The target is a DUF3850 domain-containing protein from Runella.

Target sequence: MTHILKTEPLYFWAIWNRNKLFEARKDDRNFQVGDTLHLVEYSSVLQSYSKFYITAEISFKLEGERFGIKKGFCILSLKNLQNHEHTEREVSAIPQNRGIETL

Starting nanobody, numbered sequentially along the chain: EVQLVESGGGLVQAGGSLRLSCAASGFTLSTAVTYWYRQAPGKEREWVAAITPAGSTNYADSVKGRFTISRDNSKNTVYLQMNSLKPEDTAVYYCNVHTLVGGGRFAAYWGQGTQVTVSS

This is the structural model for those sequences.
């Protein structure tokens, strides 16, 4: 049971550095304790992936309707986190950034 | 208005040092993730380094031990100290920032870039 999740840069690096050890997600995949997460760095603003991802195991699931958490959402505690980079060869298999835009 | 302005690029001989600056206006870098990227002519953009709001730093293997990313919150500026420069480091260097803005929305900004040229 492996789930691939797009993770925004701000949250991704917080998890990468172990400052954040949870995910708040819509429970649209029936997440279960013991499942594996592949957290891939993805910017929704730039619509681009990076070469970085994190693997983790769900250690606890807090279901919604409590503590201000909306029904149909959940909080997933993470354990056994490992940080990964794709090699240059593996990076070519990830969707390419469509370009660098100056804002 | 939001702006990111890179500076500090130039021509330097191999083995030399440069310090790049990325100064932000219109938003605060202390609550953002800031990256340095570089792009050599004819090559794809390459991630170089990152600094988080908490001050944690991460580096590409090709620059680890030679480059240091840092942030001065009082000046709202991120730096890239580049030591032991090699001709392979020749590129346009860009800062790239990811942050939250009002209403919990994500924002991303790029600077215009600064040229670094390392001669042998």
């Amino acid at each position: 049971m492996t789930h691939i999740l797009k993770t925004e840069p701000l949250y991704f690096w917080a998890i990468w550095n172990r400052n954040k050890l949870f995910e708040a997600r819509k429970d649209d995949r029936n997440f279960q304790v013991g499942d594996t997460l592949h957290l891939v760095e993805y910017s929704s603003v730039l619509q681009s992936y990076s070469k970085f991802y994190i693997t983790a195991e769900i250690s606890f699931k807090l279901e919604g309707e409590r503590f201000g958490i909306k029904k149909g959402f959940c909080i997933l505690s993470l354990k056994n986190l490992q940080n990964h980079e794709h090699t240059e060869r593996e990076v070519s298999a990830i969707p390419q950034n469509r370009g660098i835009e100056t804002l | 208005e939001v702006q990111l302005v890179e500076s500090g690029g130039g021509l330097v001989q191999a083995g030399g040092s440069l310090r790049l600056s990325c100064a932000a206006s219109g938003f605060t870098l202390s609550t953002a993730v800031t990256y340095w990227y570089r792009q050599a002519p004819g090559k794809e953009r390459e991630w170089v380094a990152a600094i988080t709001p908490a001050g944690s730093t991460n580096y590409a293997d090709s620059v680890k031990g030679r480059f240091t990313i840092s942030r001065d919150n009082s000046k709202n500026t991120v730096y890239l100290q580049m030591n032991s420069l090699k001709p392979e480091d020749t590129a346009v260097y860009y800062c790239n920032v990811h942050t939250l803005v009002g209403g919990g929305r994500f924002a991303a900004y790029w600077g215009q870039g600064t040229q670094v040229t390392v001669s042998s």

Every structure and every effect on binding described here comes from computational prediction, not from measurement.

## Position 32

Q: What does mutating alanine 32 to phenylalanine in the binder's CDR1 do?

A: It is predicted to weaken binding sharply. Ala32 only grazes target Leu10, and the variant cannot be placed reliably. There may be no room for a ring here.

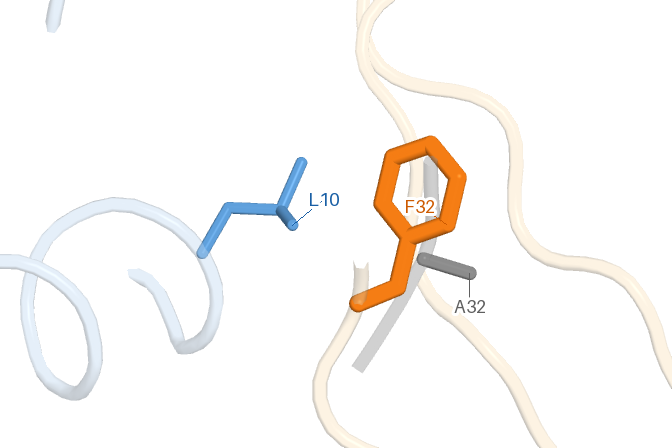
Alanine 32 to phenylalanine near target Leu10, with old side chains gray, new ones orange and target residues blue. Throughout, dashed lines are the polar contacts of just the one model drawn; the text follows the consensus of the predictions, so the two can differ.

## Positions 33 and 100

Q: What about valine 33 to leucine in CDR1, with leucine 100 to lysine in CDR3?

A: Predicted affinity is lower. In the baseline, both residues rest against target Leu10, and Val33 also meets target Trp13. The variant's placement is uncertain. Extra bulk or a charge could each disturb this hydrophobic patch.

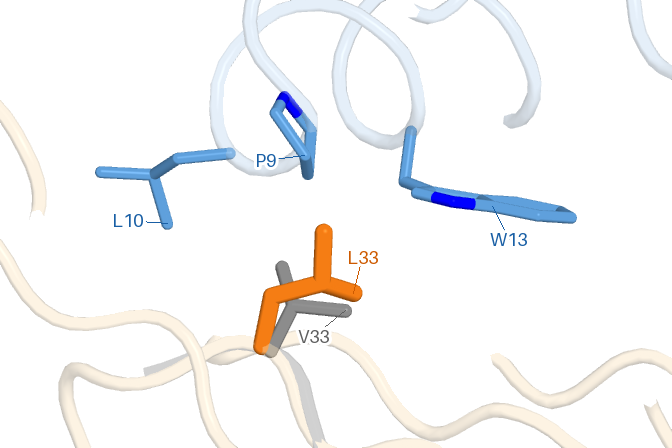
Valine 33 to leucine, overlaid on the baseline pose, with target Pro9, Leu10 and Trp13.

## Positions 52 and 54

Q: How do threonine 52 to isoleucine and alanine 54 to serine fare in CDR2?

A: Predicted affinity is essentially unchanged, so the baseline stays. Ile52 presses against target Trp13 and Asn17, which threonine only brushed, and position 54 still skims target Asn19. Binder His98 also reaches target Leu46. More contact does not always improve a prediction.

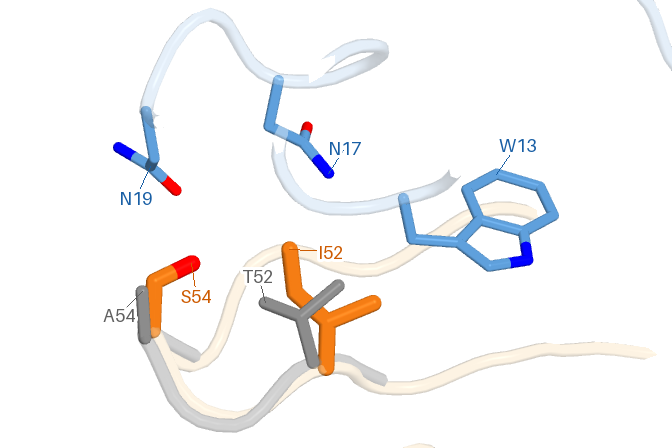
Threonine 52 to isoleucine and alanine 54 to serine, with target Trp13, Asn17 and Asn19.

## Positions 56 and 106

Q: What follows from serine 56 to glycine in CDR2 and phenylalanine 106 to leucine in CDR3?

A: The variant roughly matches the baseline in silico and is not adopted. Gly56 nearly loses touch with target Asn17, while Leu106 keeps target Glu8 but gives up Tyr11. New contacts, from binder Thr52 to target Trp13 and binder His98 to target Leu46, may compensate.

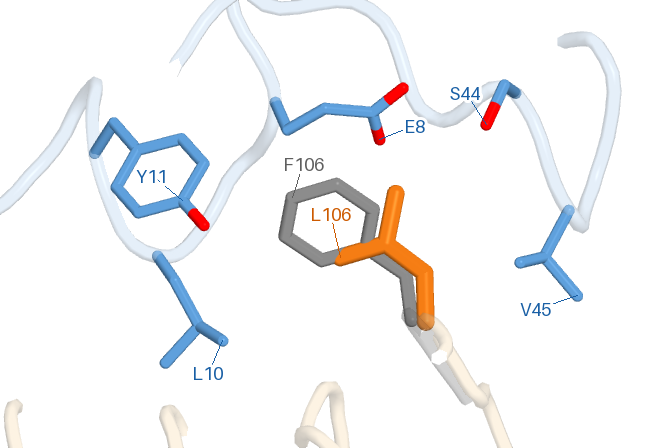
Phenylalanine 106 to leucine near target Glu8 and Tyr11.

## Positions 54 and 108

Q: What happens with alanine 54 to histidine in CDR2 and alanine 108 to tyrosine in CDR3?

A: The pair underperforms badly in silico. Ala54 lies at the fringe, by target Asn19, whereas Ala108 nestles against target Val45 and Leu46. No dependable complex emerges, and either larger side chain could be responsible.

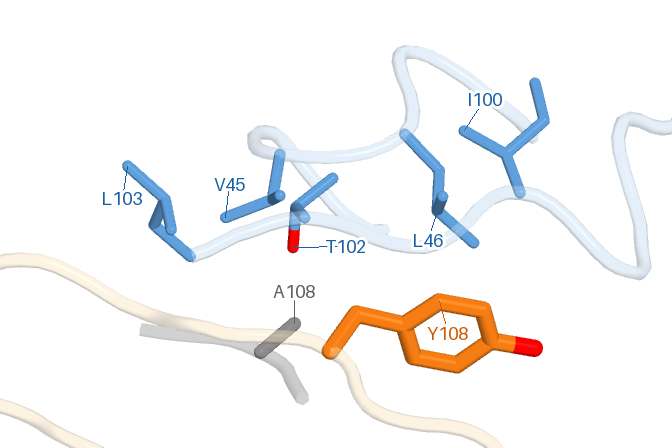
Alanine 108 to tyrosine near target Val45 and Leu46.

## Positions 53 and 106

Q: And proline 53 to valine in CDR2, with phenylalanine 106 to tyrosine?

A: Together they are predicted to weaken binding. Pro53 normally leans on target Leu10, and Phe106 on target Glu8 and Tyr11. The variant's binding mode is unresolved. Losing proline may loosen the loop, or the added hydroxyl may fit poorly.

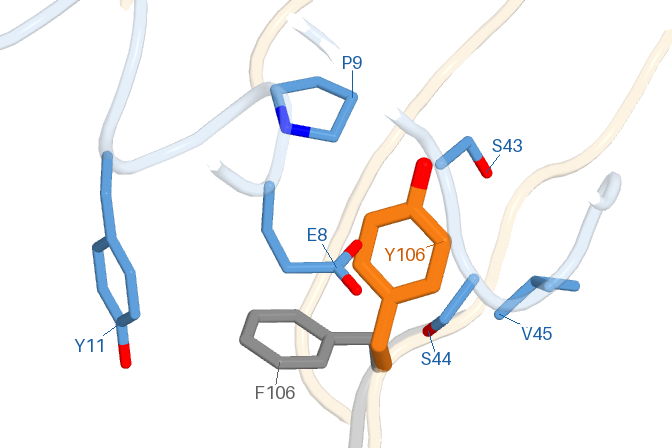
Phenylalanine 106 to tyrosine, overlaid on the baseline pose, near target Glu8 and Tyr11.

## Position 108

Q: What does alanine 108 to tyrosine do alone?

A: Predicted affinity is far lower, so this mutation suffices to explain the earlier result with His54. Again the binder finds no convincing position. Target Val45 and Leu46 probably sit close enough to admit a methyl group but not a tyrosine ring.

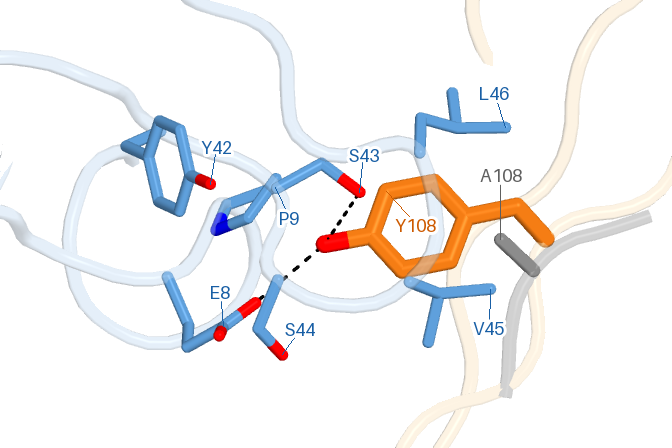
Alanine 108 to tyrosine beside target Ser44, Val45 and Leu46.

## Position 106

Q: And phenylalanine 106 to leucine alone?

A: Predicted binding holds steady, and the baseline keeps phenylalanine. Leucine again touches target Glu8 without reaching Tyr11. An aromatic ring appears dispensable here when another sizeable hydrophobic group replaces it.

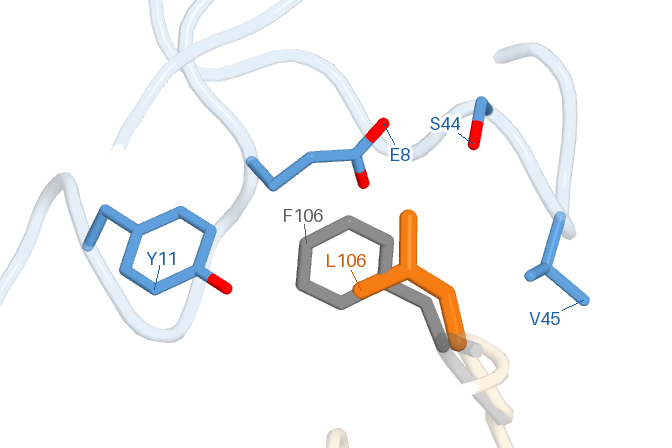
Phenylalanine 106 to leucine with target Glu8, Tyr11, Ser44 and Val45.

## Position 35

Q: What is the effect of tyrosine 35 to valine in CDR1?

A: This mutation is predicted to weaken binding greatly. Tyr35 lies against target Trp13 and hydrogen bonds to both it and target Glu41. Valine has neither the reach nor the hydroxyl, which likely explains why the modelled complex becomes unreliable.

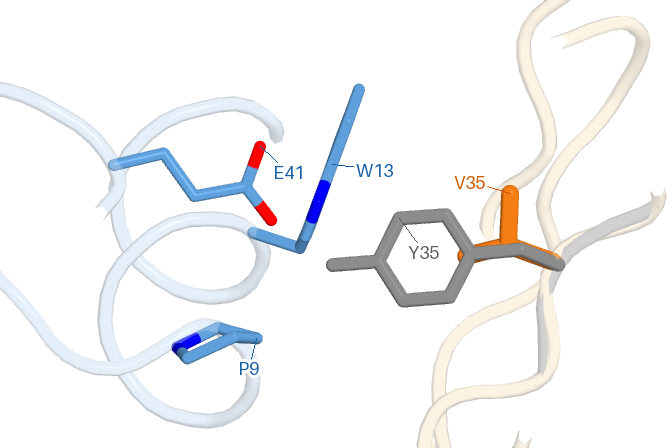
Tyrosine 35 to valine, overlaid on the baseline pose, with target Pro9, Trp13 and Glu41.

## Position 109

Q: How does tyrosine 109 to tryptophan fare in CDR3?

A: It outperforms the baseline in silico and replaces it. Neither side chain touches the target consistently. Binder His98 gains contact with target Leu46, but that also happened in variants with unchanged predictions, so the contacts do not explain the gain.

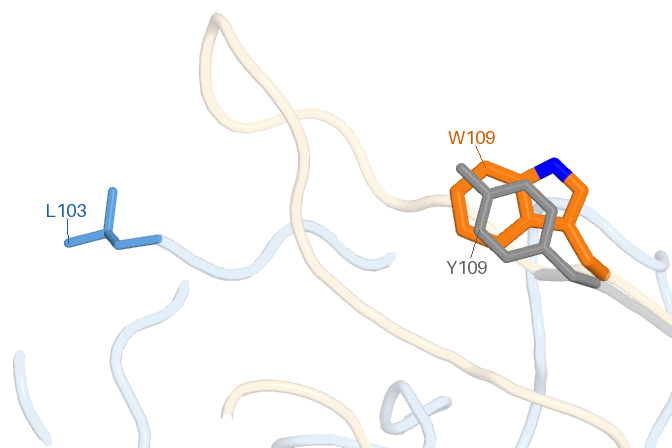
Tyrosine 109 to tryptophan, shown with target Leu103.

## Positions 33 and 96

Q: What comes of valine 33 to threonine, with asparagine 96 to histidine in CDR3?

A: Predicted affinity falls steeply. Threonine puts a hydroxyl where Val33 meets target Leu10 and Trp13, and histidine adds bulk where Asn96 just reaches target Leu46. Either could account for the poorly defined complex.

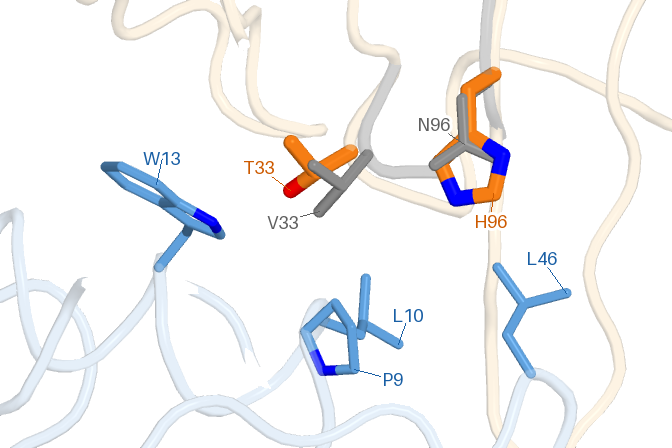
Valine 33 to threonine and asparagine 96 to histidine, overlaid on the baseline pose, with target Leu10, Trp13 and Leu46.

## Positions 31 and 33

Q: What if valine 33 to threonine comes with threonine 31 to methionine in CDR1?

A: This variant also underperforms heavily in silico. Thr31 has only glancing contact with target Leu10, and the variant has no trustworthy placement. The recurring Thr33 suggests that polarity is unwelcome beside target Leu10 and Trp13, though it is never tested alone.

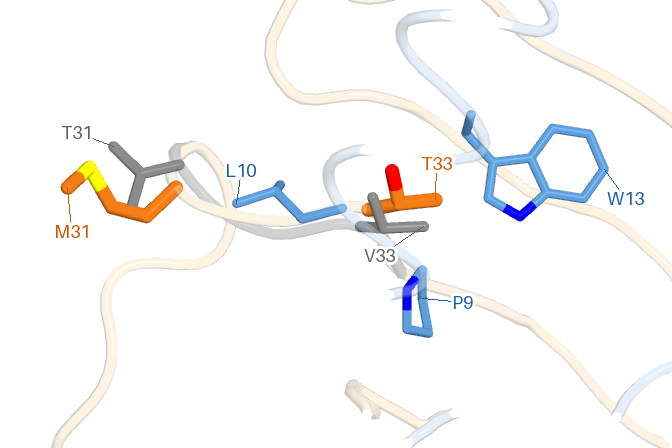
Valine 33 to threonine and threonine 31 to methionine, overlaid on the baseline pose, with target Pro9, Leu10 and Trp13.

## Positions 58 and 106

Q: How about asparagine 58 to valine in CDR2, with phenylalanine 106 to threonine?

A: Predicted affinity is much lower. Valine cannot make Asn58's hydrogen bonds to target Trp16 and Asn17, and threonine offers less surface to target Glu8 and Tyr11. The pose is in doubt, and the two losses cannot be separated.

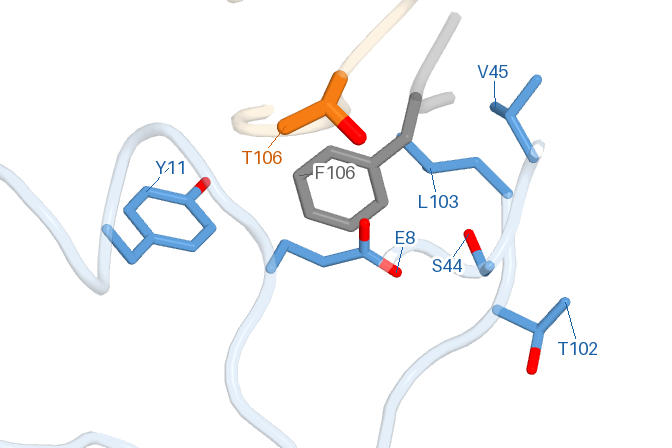
Phenylalanine 106 to threonine near target Glu8 and Tyr11.

## Positions 50 and 101

Q: What do alanine 50 to leucine in CDR2 and valine 101 to threonine in CDR3 do?

A: They are predicted to strengthen binding, and both join the baseline. Leu50 reaches target Trp13, which Ala50 no longer touched consistently, while position 101 makes no lasting contact before or after. The binder shifts, losing Tyr35's contact with target Pro9 and Asn58's hydrogen bond to target Trp16. Better hydrophobic cover of the tryptophan is a plausible cause, although Thr101 may contribute.

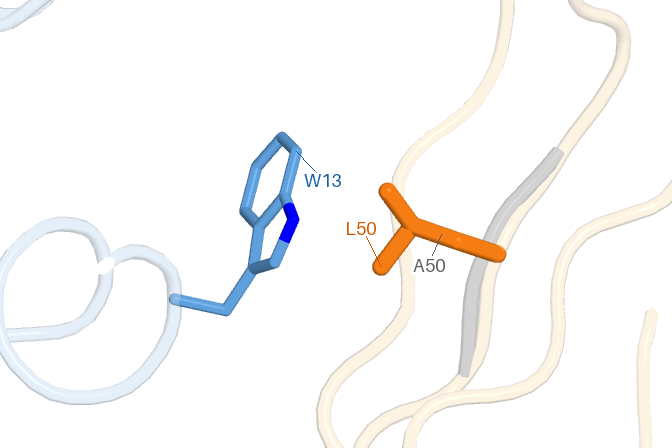
Alanine 50 to leucine beside target Trp13, with the old binder overlaid on the new pose.

## Positions 56 and 105

Q: What about serine 56 to threonine, with arginine 105 to phenylalanine in CDR3?

A: The combination underperforms in silico. The binder adopts another pose, and position 56 loses its faint contact with target Asn17. Where Arg105 touched target Leu103, Phe105 meets target Ser50, Lys51, Glu88 and Val91. This partly charged surface may be a poor home for a hydrophobic ring.

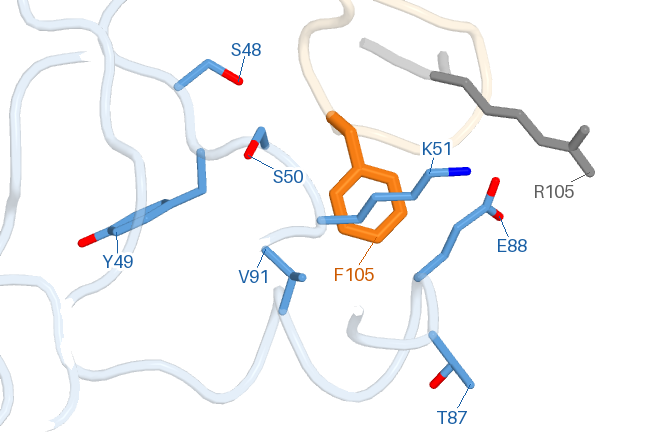
Arginine 105 to phenylalanine near target Ser50, Lys51, Glu88 and Val91, with the old binder overlaid on the new pose.

## Positions 58 and 109

Q: How does asparagine 58 to lysine fare alongside tryptophan 109 to tyrosine, a reversion?

A: Predicted affinity is higher, and both mutations are kept. Asn58 had come to merely skim target Trp13 and Trp16. Lys58 lays its hydrocarbon stem against both and against target Phe52, then forms a salt bridge with target Glu85. Position 109 still has no consistent contact, so lysine is the likelier cause, though it is not isolated.

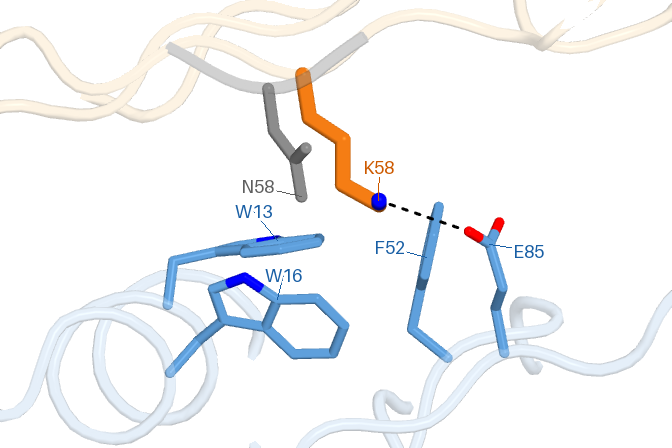
Asparagine 58 to lysine with target Trp13, Trp16, Phe52 and Glu85.

## Positions 96 and 106

Q: What results from asparagine 96 to aspartate and phenylalanine 106 to glutamate?

A: These mutations are predicted to weaken binding severely, and the model cannot settle on a complex. Glu106 might be repelled by target Glu8, while Asp96 would bring a charge near hydrophobic target Leu46.

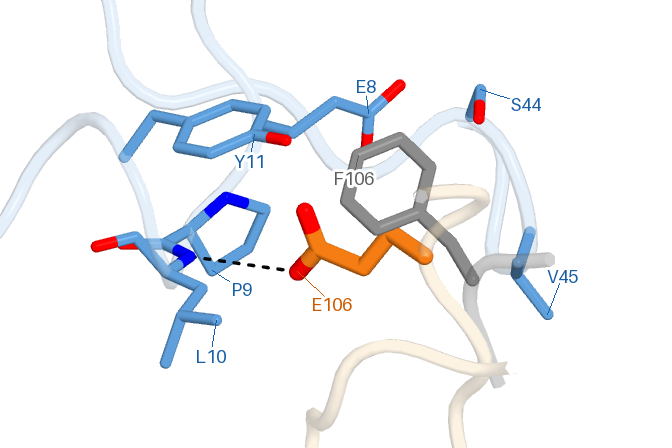
Phenylalanine 106 to glutamate near target Glu8, Pro9 and Tyr11.

## The resulting design

The best design carries alanine 50 to leucine, asparagine 58 to lysine and valine 101 to threonine. It far outperforms the starting nanobody in silico, with moderate confidence in the predicted interface.

Final sequence: EVQLVESGGGLVQAGGSLRLSCAASGFTLSTAVTYWYRQAPGKEREWVALITPAGSTKYADSVKGRFTISRDNSKNTVYLQMNSLKPEDTAVYYCNVHTLTGGGRFAAYWGQGTQVTVSS

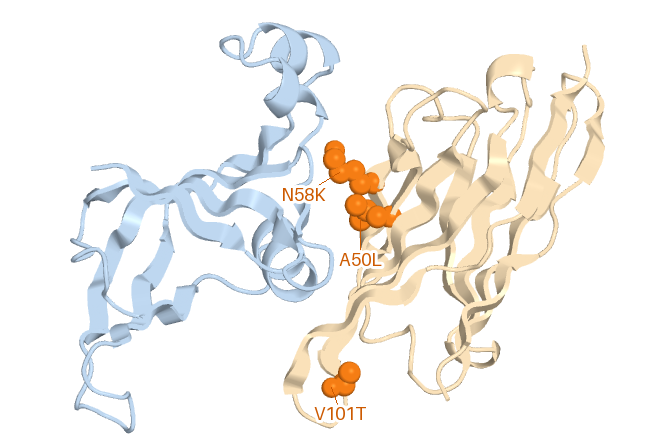
The final complex, with the target pale blue, the binder pale orange and side chains that differ from the start as orange spheres.

## What the target wants

The predictions favor an interface centered on the target helix bearing Leu10 and Trp13. Binder Val33, Leu50 and Leu100 supply hydrophobic cover, joined by Thr52 against target Trp13 and His98 against target Pro9. Tyrosine is favored at binder position 35, where it hydrogen bonds to target Trp13 and Glu41.

Around this core, the predictions favor lysine at binder position 58, long enough to cross the target's aromatic rings and pair with its Glu85. Binder Trp47 meets target Lys51 and Phe52, and binder Ser56 hydrogen bonds to target Asn17. Phenylalanine or leucine suits binder position 106, beside target Glu8, and a small alanine suits 108, against target Val45 and Leu46.

The clearest things to avoid, by these predictions, are large rings at binder positions 32 and 108 and shortening Tyr35. Evidence from paired mutations also argues, less firmly, against changing Val33 or putting polar or acidic side chains at 106.